Scientist: The site on BrxF, a BREX-3 system P-loop-containing protein from Chloroflexota, mixes exposed hydrophobic side chains with charged ones. How does a binder cover the first kind without stranding the second away from water?

The target is: MMKTLQDALRDRIEHAPQQYHRLIIVLNPNIQAIDFDIKDLVNQLGSGYINLGLELSQMLLDLTERQRALKLPQLVDQIINRFDGNSVLLDHIEILFEPELRQDPLRLLQGLSRNKIIIVMWNGLITKGYLTYAVPEHPEYRRYPIGDLNIISLLDYSN

The starting 91-residue minibinder is: MKKLTPSQKEEVKSVVASAKLRIRLLLRRQGKASPEDVEKLKKFIEEKSDEVTTVEDVKEFYLEVVEILEKHGVNVYSLVNSPFFLFLENQ

Computed backbone of the complex, before any changes:
């Protein structure tokens, strides 16, 4: 029987509490093929939905450069904890890669996922055993060894 | 003329918020932008976003935002590699 994206997410959420980092990465390497409203999908699973880019951009606008870099982790933590449930999906995470904010996006998300299940929409690629964001010539470029990262690729659910 | 869905209206808000922050970050570049120039760009983007009512309007607005940011040396990678931008290009 073919497994839906929603079924795969439900399964990963149910098993996440047994992991040290409760981070689930939804990889979207071909973003033109998304037919689902991800907000509605995760709401049906009992997860919160957060447009992180919108929330953070608004909170950071009036801070100084130093304040933005120093406060960003606690601001994300505050946003996540506004939802009382067991899991939240963070959409529009690209702001975390902004060089001026001086964050390590994957490390930050892993740290925040110690006590709450975090699902992220990751618009990037897996290449030669690495999870990447952007391309090497851009300053926001990041690459991470896949290791034991909990990844669901949307390519497995397209067609 | 296609009117915007609630989801598409949220995407426009996201683009505006992201653009305003990226323009504000220009102040960190010594000698590159004055506070007055930053405020002018922010106001322009806000005023243009208020005129958006159709999907065709959003496409034109989004492209104009990208052009403005590129002209000022702002990296637009996340804006031109987003699901929403690619959706707009196929309209």
């Amino acid at each position: 029987m073919m497994k839906t994206l929603q079924d795969a997410l439900r399964d990963r959420i149910e098993h996440a509490p047994q992991q040290y980092h409760r981070l689930i990465i939804v990889l979207n390497p071909n973003i033109q093929a998304i037919d689902f409203d991800i907000k509605d999908l995760v709401n049906q699973l009992g997860s919160g939905y957060i447009n992180l880019g919108l929330e953070l951009s608004q909170m950071l606008l009036d801070l100084t450069e130093r304040q933005r870099a120093l406060k960003l982790p606690q601001l994300v933590d505050q946003i996540i904890n506004r939802f009382d449930g067991n899991s939240v999906l963070l959409d529009h995470i690209e702001i975390l890669f902004e060089p001026e904010l001086r964050q390590d996006p994957l490390r930050l998300l892993q740290g925040l996922s110690r006590n709450k299940i975090i699902i992220v929409m990751w618009n990037g690629l897996i290449t030669k055993g690495y999870l990447t964001y952007a391309v090497p010539e851009h300053p926001e470029y990041r690459r991470y060894p896949i290791g034991d990262l909990n990844i669901i690729s949307l390519l497995d659910y397209s067609n | 003329m296609k009117k915007l869905t609630p989801s598409q209206k949220e995407e426009v808000k996201s683009v505006v918020a992201s653009a305003k922050l990226r323009i504000r970050l220009l102040l960190r570049r010594q000698g590159k932008a004055s506070p007055e120039d930053v405020e002018k760009l922010k106001k322009f983007i806000e005023e243009k976003s208020d005129e958006v009512t159709t999907v065709e309007d959003v496409k034109e607005f989004y492209l104009e935002v990208v052009e403005i940011l590129e002209k000022h040396g702002v990296n637009v990678y996340s804006l031109v590699n987003s699901p929403f931008f690619l959706f707009l290009e196929n309209q």

Colleague: Every structure and binding outcome here is computed, not measured. Each step is compared with the parent, the best design so far.

Scientist: Gain, loss or no change from S18V with R22K?

Colleague: A predicted gain, so both carry forward. In binder helix 1, S18 only grazes target S57, whereas V18 rests against target G53, plausibly filling space that glycine leaves open. K22 keeps the salt bridge to target E98. Neither edit earns the credit alone.

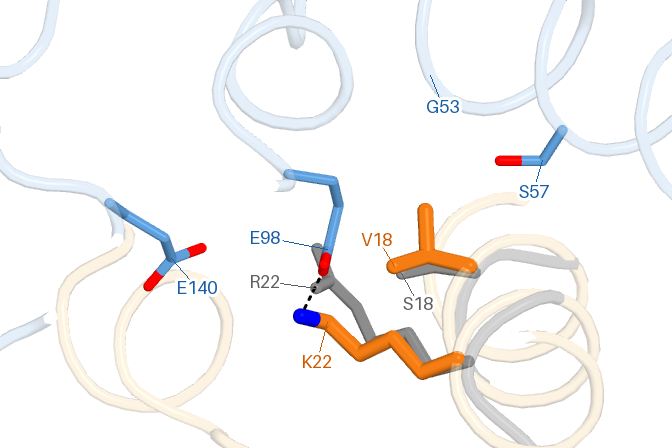
S18V and R22K near target G53, S57 and E98, with old side chains gray, new ones orange and target residues blue. The close-ups each come from a single predicted structure, whose polar contacts are dashed; the description keeps to bonds found in a majority of the models.

Scientist: Would K20W with L21T tighten or loosen the grip?

Colleague: Loosen it greatly, by prediction. W20 loses lysine's contact with target L61. L21 nestles against target S57, L60 and I95, but threonine keeps only S57, and its hydrogen bond there probably cannot repay the lost burial.

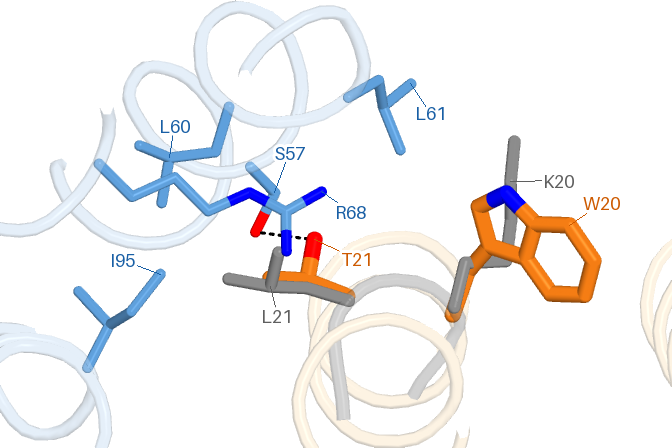
K20W and L21T near target S57, L60, L61 and I95.

Scientist: Is K20R with K22R affinity-enhancing, affinity-reducing or neutral?

Colleague: Strongly affinity-reducing, as modelled. R20 scarcely reaches target L61, R22 still pairs with target E98, and binder E11 loses its hydrogen bond to target H92. These changes hardly explain so large a drop.

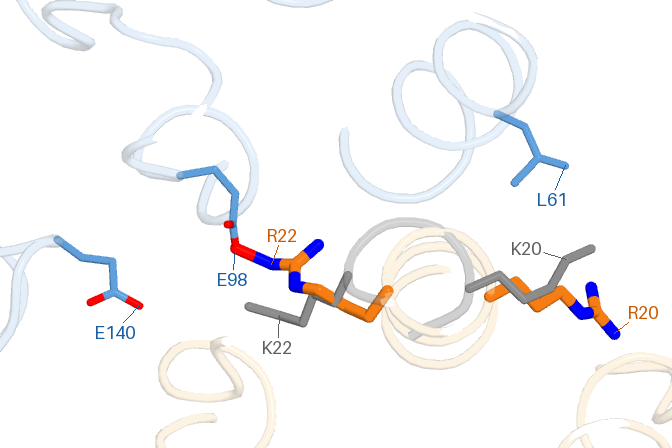
K20R and K22R near target L61 and E98.

Scientist: With E10K and F87K, would the complex be more or less stable?

Colleague: Less stable, in the prediction. Both original residues merely brush the target. K87 gains a hydrogen bond to the backbone of target I34, but K10 sits near target K39, where repulsion may outweigh it.

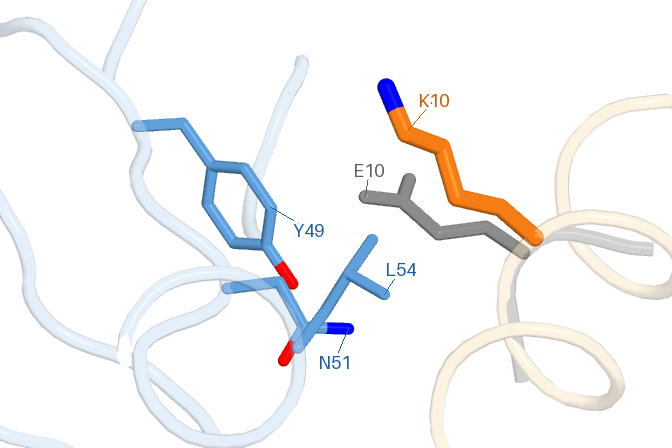
E10K near target Y49, N51 and L54.

Scientist: Does binding rise after L21F with R24H?

Colleague: No, predicted binding stays about flat, and the parent stands. F21 keeps leucine's partners and adds target L61. H24 replaces a like-charge encounter with target R68 by a hydrogen bond, but drops one to L61's backbone. Binder K20 and L25 each lose a contact, so the changes may cancel.

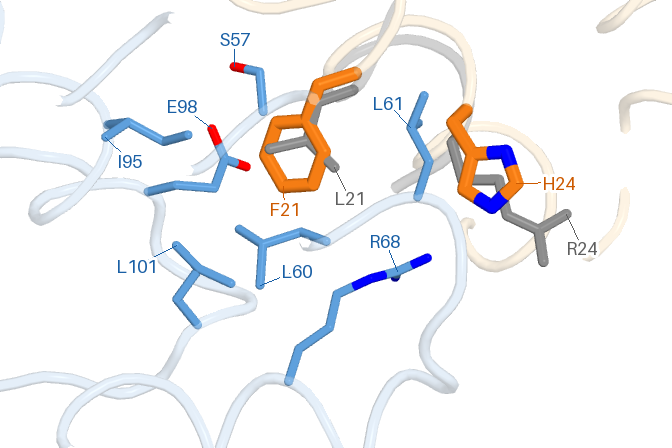
L21F and R24H near target L60, L61, R68 and I95.

Scientist: Gain, loss or no change from L21T, R29Y and L86Y?

Colleague: A large predicted loss. Y29 settles against target E100 and Y86 adds target A33, but T21 again trades hydrophobic contacts for hydrogen bonding to target S57. That makes L21T the likeliest cause.

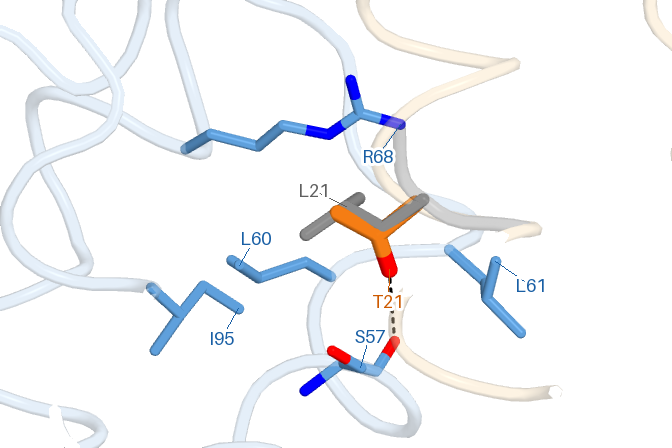
L21T near target S57, L60 and I95.

Scientist: Would Q8L, R28E and N75R tighten or loosen the hold?

Colleague: They are predicted to tighten it, and all three join the parent. In a binder loop, N75 hydrogen-bonds to target E140; R75 forms salt bridges to target E98 and E100 while lying along P99, P139 and E140. Where R28 has no steady partner, E28 pairs with target R68 and touches E65. Binder position 8 stays unengaged, so charge matching probably drives the gain.

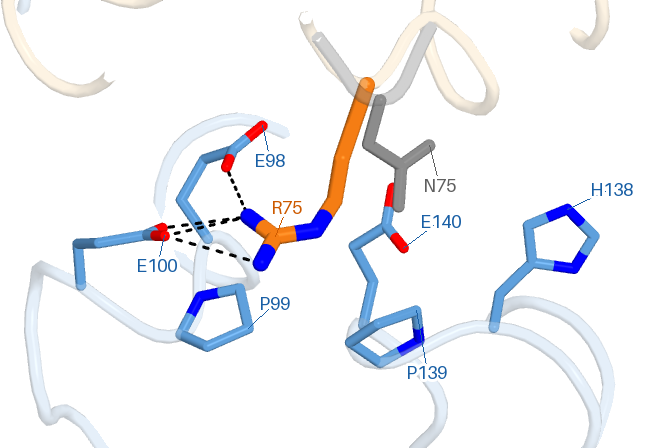
N75R near target E98, P99, E100, P139 and E140.

Scientist: How would you classify S82Q with L86V?

Colleague: Affinity-reducing, by computation. Q82 gains a hydrogen bond to target H92, while V86, in binder helix 4, exchanges target Q32 and A33 for I31. The shorter valine may cover that target loop less well.

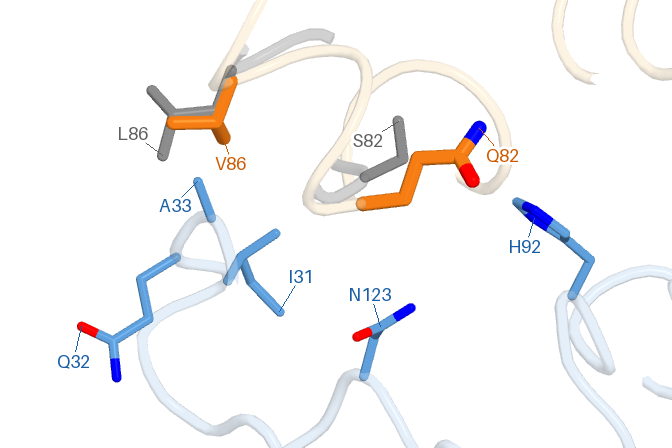
S82Q and L86V near target I31, Q32, A33 and H92.

Scientist: Would L21D with L25Y make the complex more or less stable?

Colleague: Far less stable, as predicted. No reliable pose emerges, so the new contacts are unknown. In the parent, L21 covers target L60 and I95, and L25 lies against target R68, E98, E100 and L101. Burying aspartate's charge would presumably be costly, and tyrosine may crowd its site.

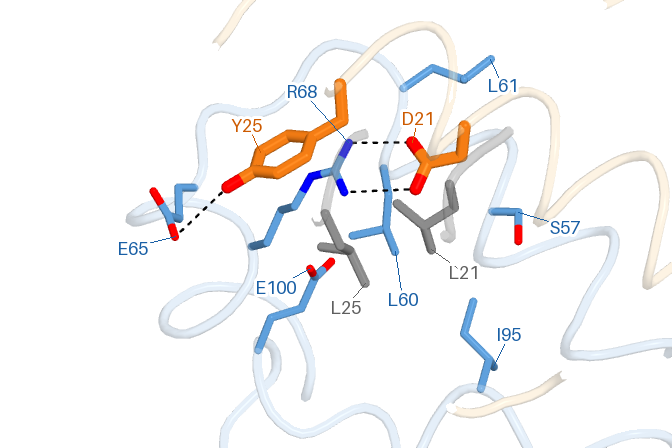
L21D and L25Y with target L60, R68, I95 and E100.

Scientist: Does binding rise after E11F, L25M and E28F?

Colleague: No, computed binding falls sharply, and the binder shifts. F11 touches target H92 without the hydrogen bond, M25 retains only target R68, and F28 forfeits the salt bridge to R68. Any of these could contribute.

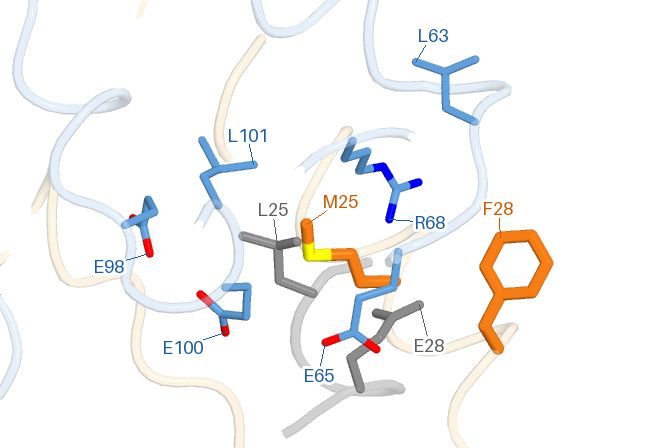
L25M and E28F near target E65, R68, E98 and L101.

Scientist: Gain, loss or no change from V18I with R29L?

Colleague: Essentially no predicted change, so the parent stays. I18 still meets target G53, and L29 still meets target E100. Both binder positions seem to allow some latitude.

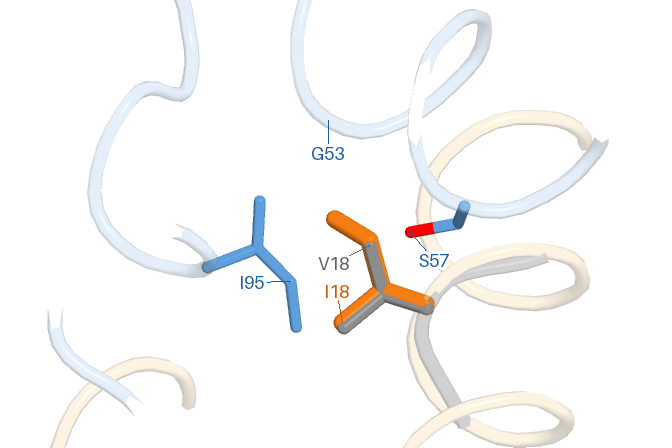
V18I near target G53, S57 and I95.

Scientist: Would V15Q, V18A and P83L tighten or loosen the grip?

Colleague: Loosen it, in the model, and the pose moves. Binder position 15 has no steady partner either way. A18 gives up target G53, and L83 loses proline's contacts with target I34 and N123. Either loss could unseat the binder.

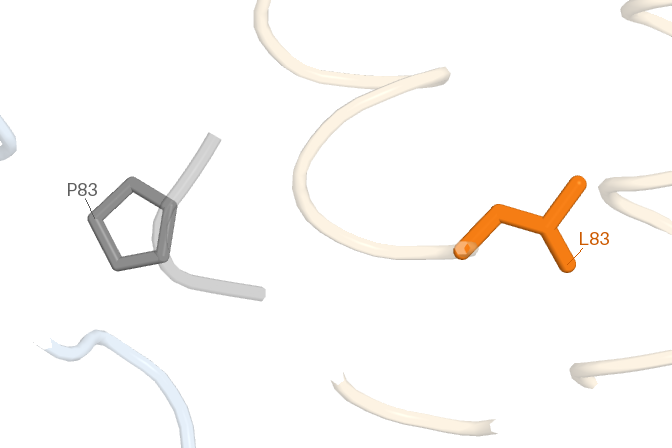
P83L, with the old binder laid onto the new pose and no target residue close enough to draw.

Scientist: How does the V18I, E28R and P83L variant classify?

Colleague: Strongly affinity-reducing, by prediction. In a shifted pose, I18 moves from target G53 to I95, L83 is again unengaged, and R28 loses target E65 and R68, perhaps repelled by the latter. Since V18I appears tolerated in an earlier step, suspicion falls on the other two.

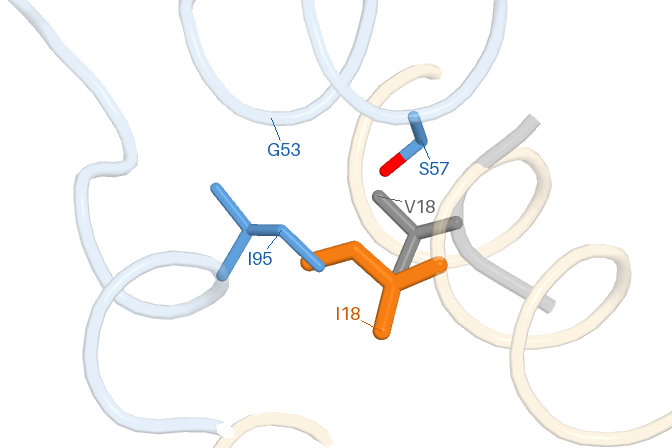
V18I near target G53, S57 and I95.

Scientist: With E10D and R75S, is the complex more or less stable?

Colleague: Less stable, as computed. Binder position 10 remains marginal. S75 hydrogen-bonds to target E140 but, being short and neutral, cannot replace the salt bridges to target E98 and E100, which is the likely cost.

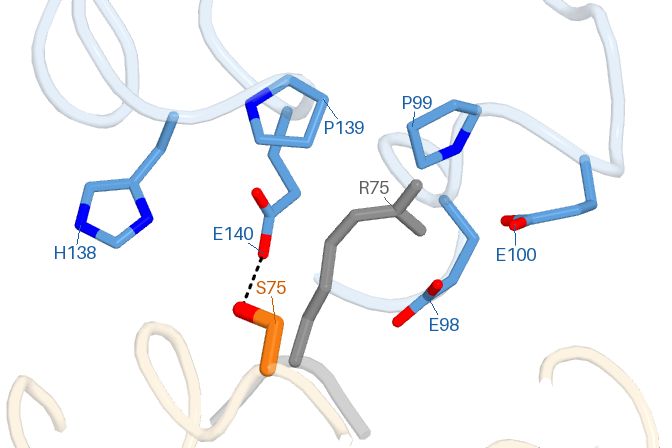
R75S near target E98, E100 and E140.

Scientist: Does binding rise after K42E, R75I and F87L?

Colleague: No, it is expected to fall. E42, in binder helix 2, loses a faint contact with target L61, and L87 settles onto target A33. I75 keeps only target P139, suggesting that hydrophobic contact alone cannot replace arginine.

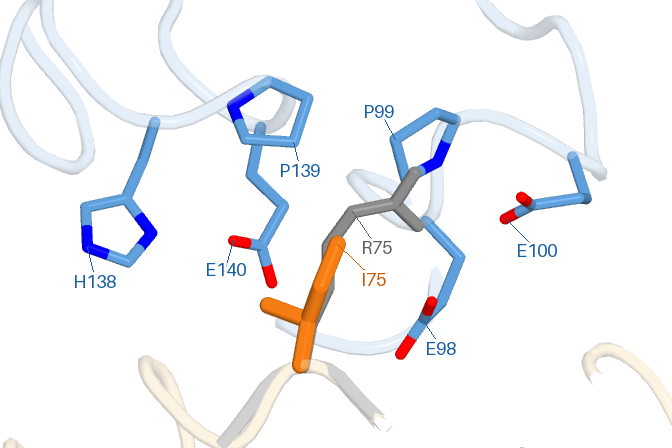
R75I near target E98, E100 and P139.

Scientist: Gain, loss or no change from R29K, R75Q and S78A?

Colleague: A predicted loss. K29 adds a salt bridge to target E100, and A78 touches target E94 as serine does. Q75, however, retains just target P139, and the new bridge apparently does not compensate.

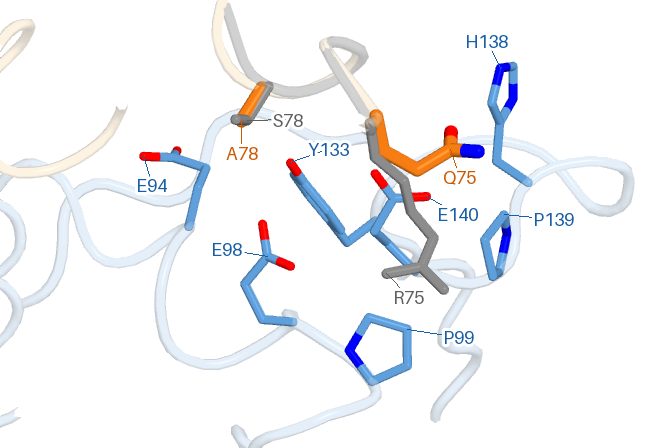
R75Q and S78A near target E94, E98 and P139.

Scientist: Would A17S with R75K tighten or loosen the hold?

Colleague: Loosen it, the prediction says. S17 swaps contact with target L54 for a hydrogen bond to target S57. K75 keeps the charge yet finds no steady partner, so arginine's reach and broad guanidinium group may matter, though A17S could share the blame.

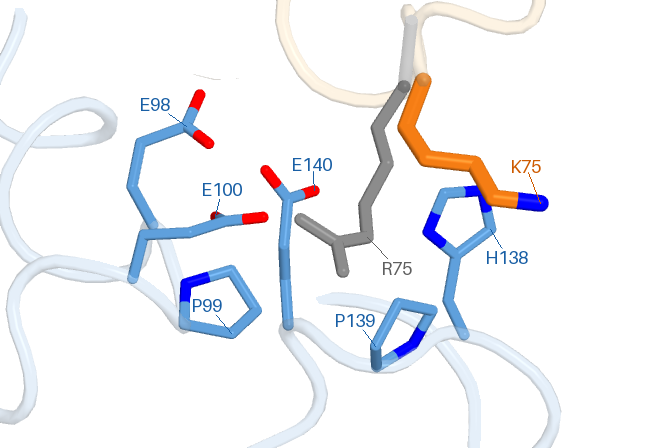
R75K near target E98, E100 and E140.

Scientist: Is N81Q with P83L enhancing, reducing or neutral?

Colleague: It greatly reduces predicted affinity. N81 only skims target I31, while Q81 hydrogen-bonds to the backbone of target N123. But L83 again loses target I34 and N123, and binder R24 and E28 shed contacts too. Proline's rigid ring may help seat helix 4.

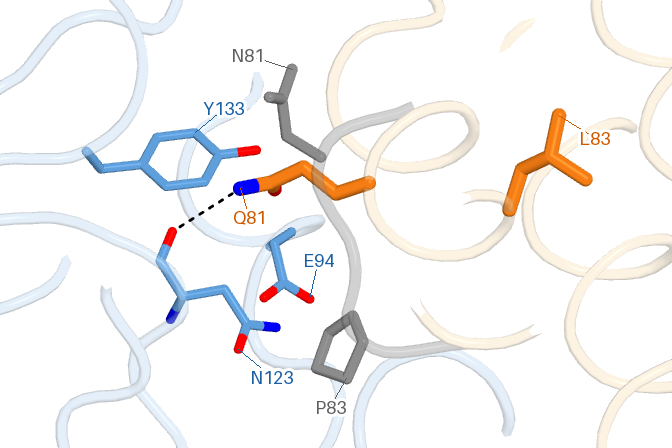
N81Q and P83L with target E94, N123 and Y133, the old binder laid onto the new pose.

Scientist: Which design is best overall?

Colleague: The one carrying Q8L, S18V, R22K, R28E and N75R, with a confidently modelled interface and far better predicted binding than the start: MKKLTPSLKEEVKSVVAVAKLKIRLLLERQGKASPEDVEKLKKFIEEKSDEVTTVEDVKEFYLEVVEILEKHGVRVYSLVNSPFFLFLENQ

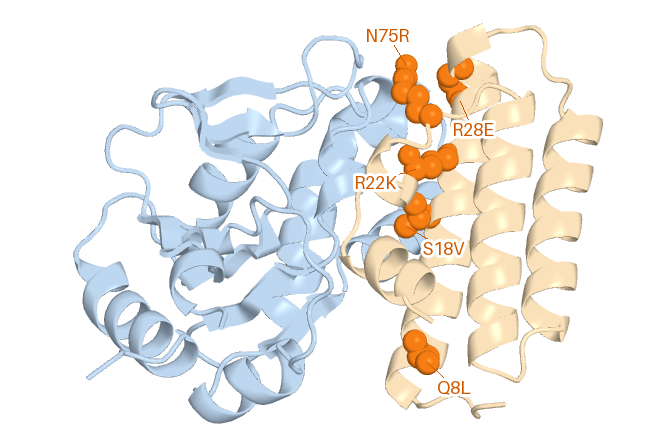
The whole final complex, target pale blue and binder pale orange, with side chains that differ from the start as orange spheres.

Scientist: So what does this target want from a binder?

Colleague: The predictions favor a hydrophobic face on helix 1: valine or isoleucine at 18 over target G53, leucine or phenylalanine at 21 against target L60 and I95, and leucine at 25. Around it they favor matched charges, with binder K22 facing target E98, binder E28 facing target R68, and binder R75 spanning target E98 and E100. They also favor keeping binder K20, P83 and L86.

They disfavor small polar or acidic residues at binder position 21, positive charge at 10 or 28, leucine at 83, and every tested replacement for R75, even lysine. Because the edits come in groups, each single-position preference is an inference.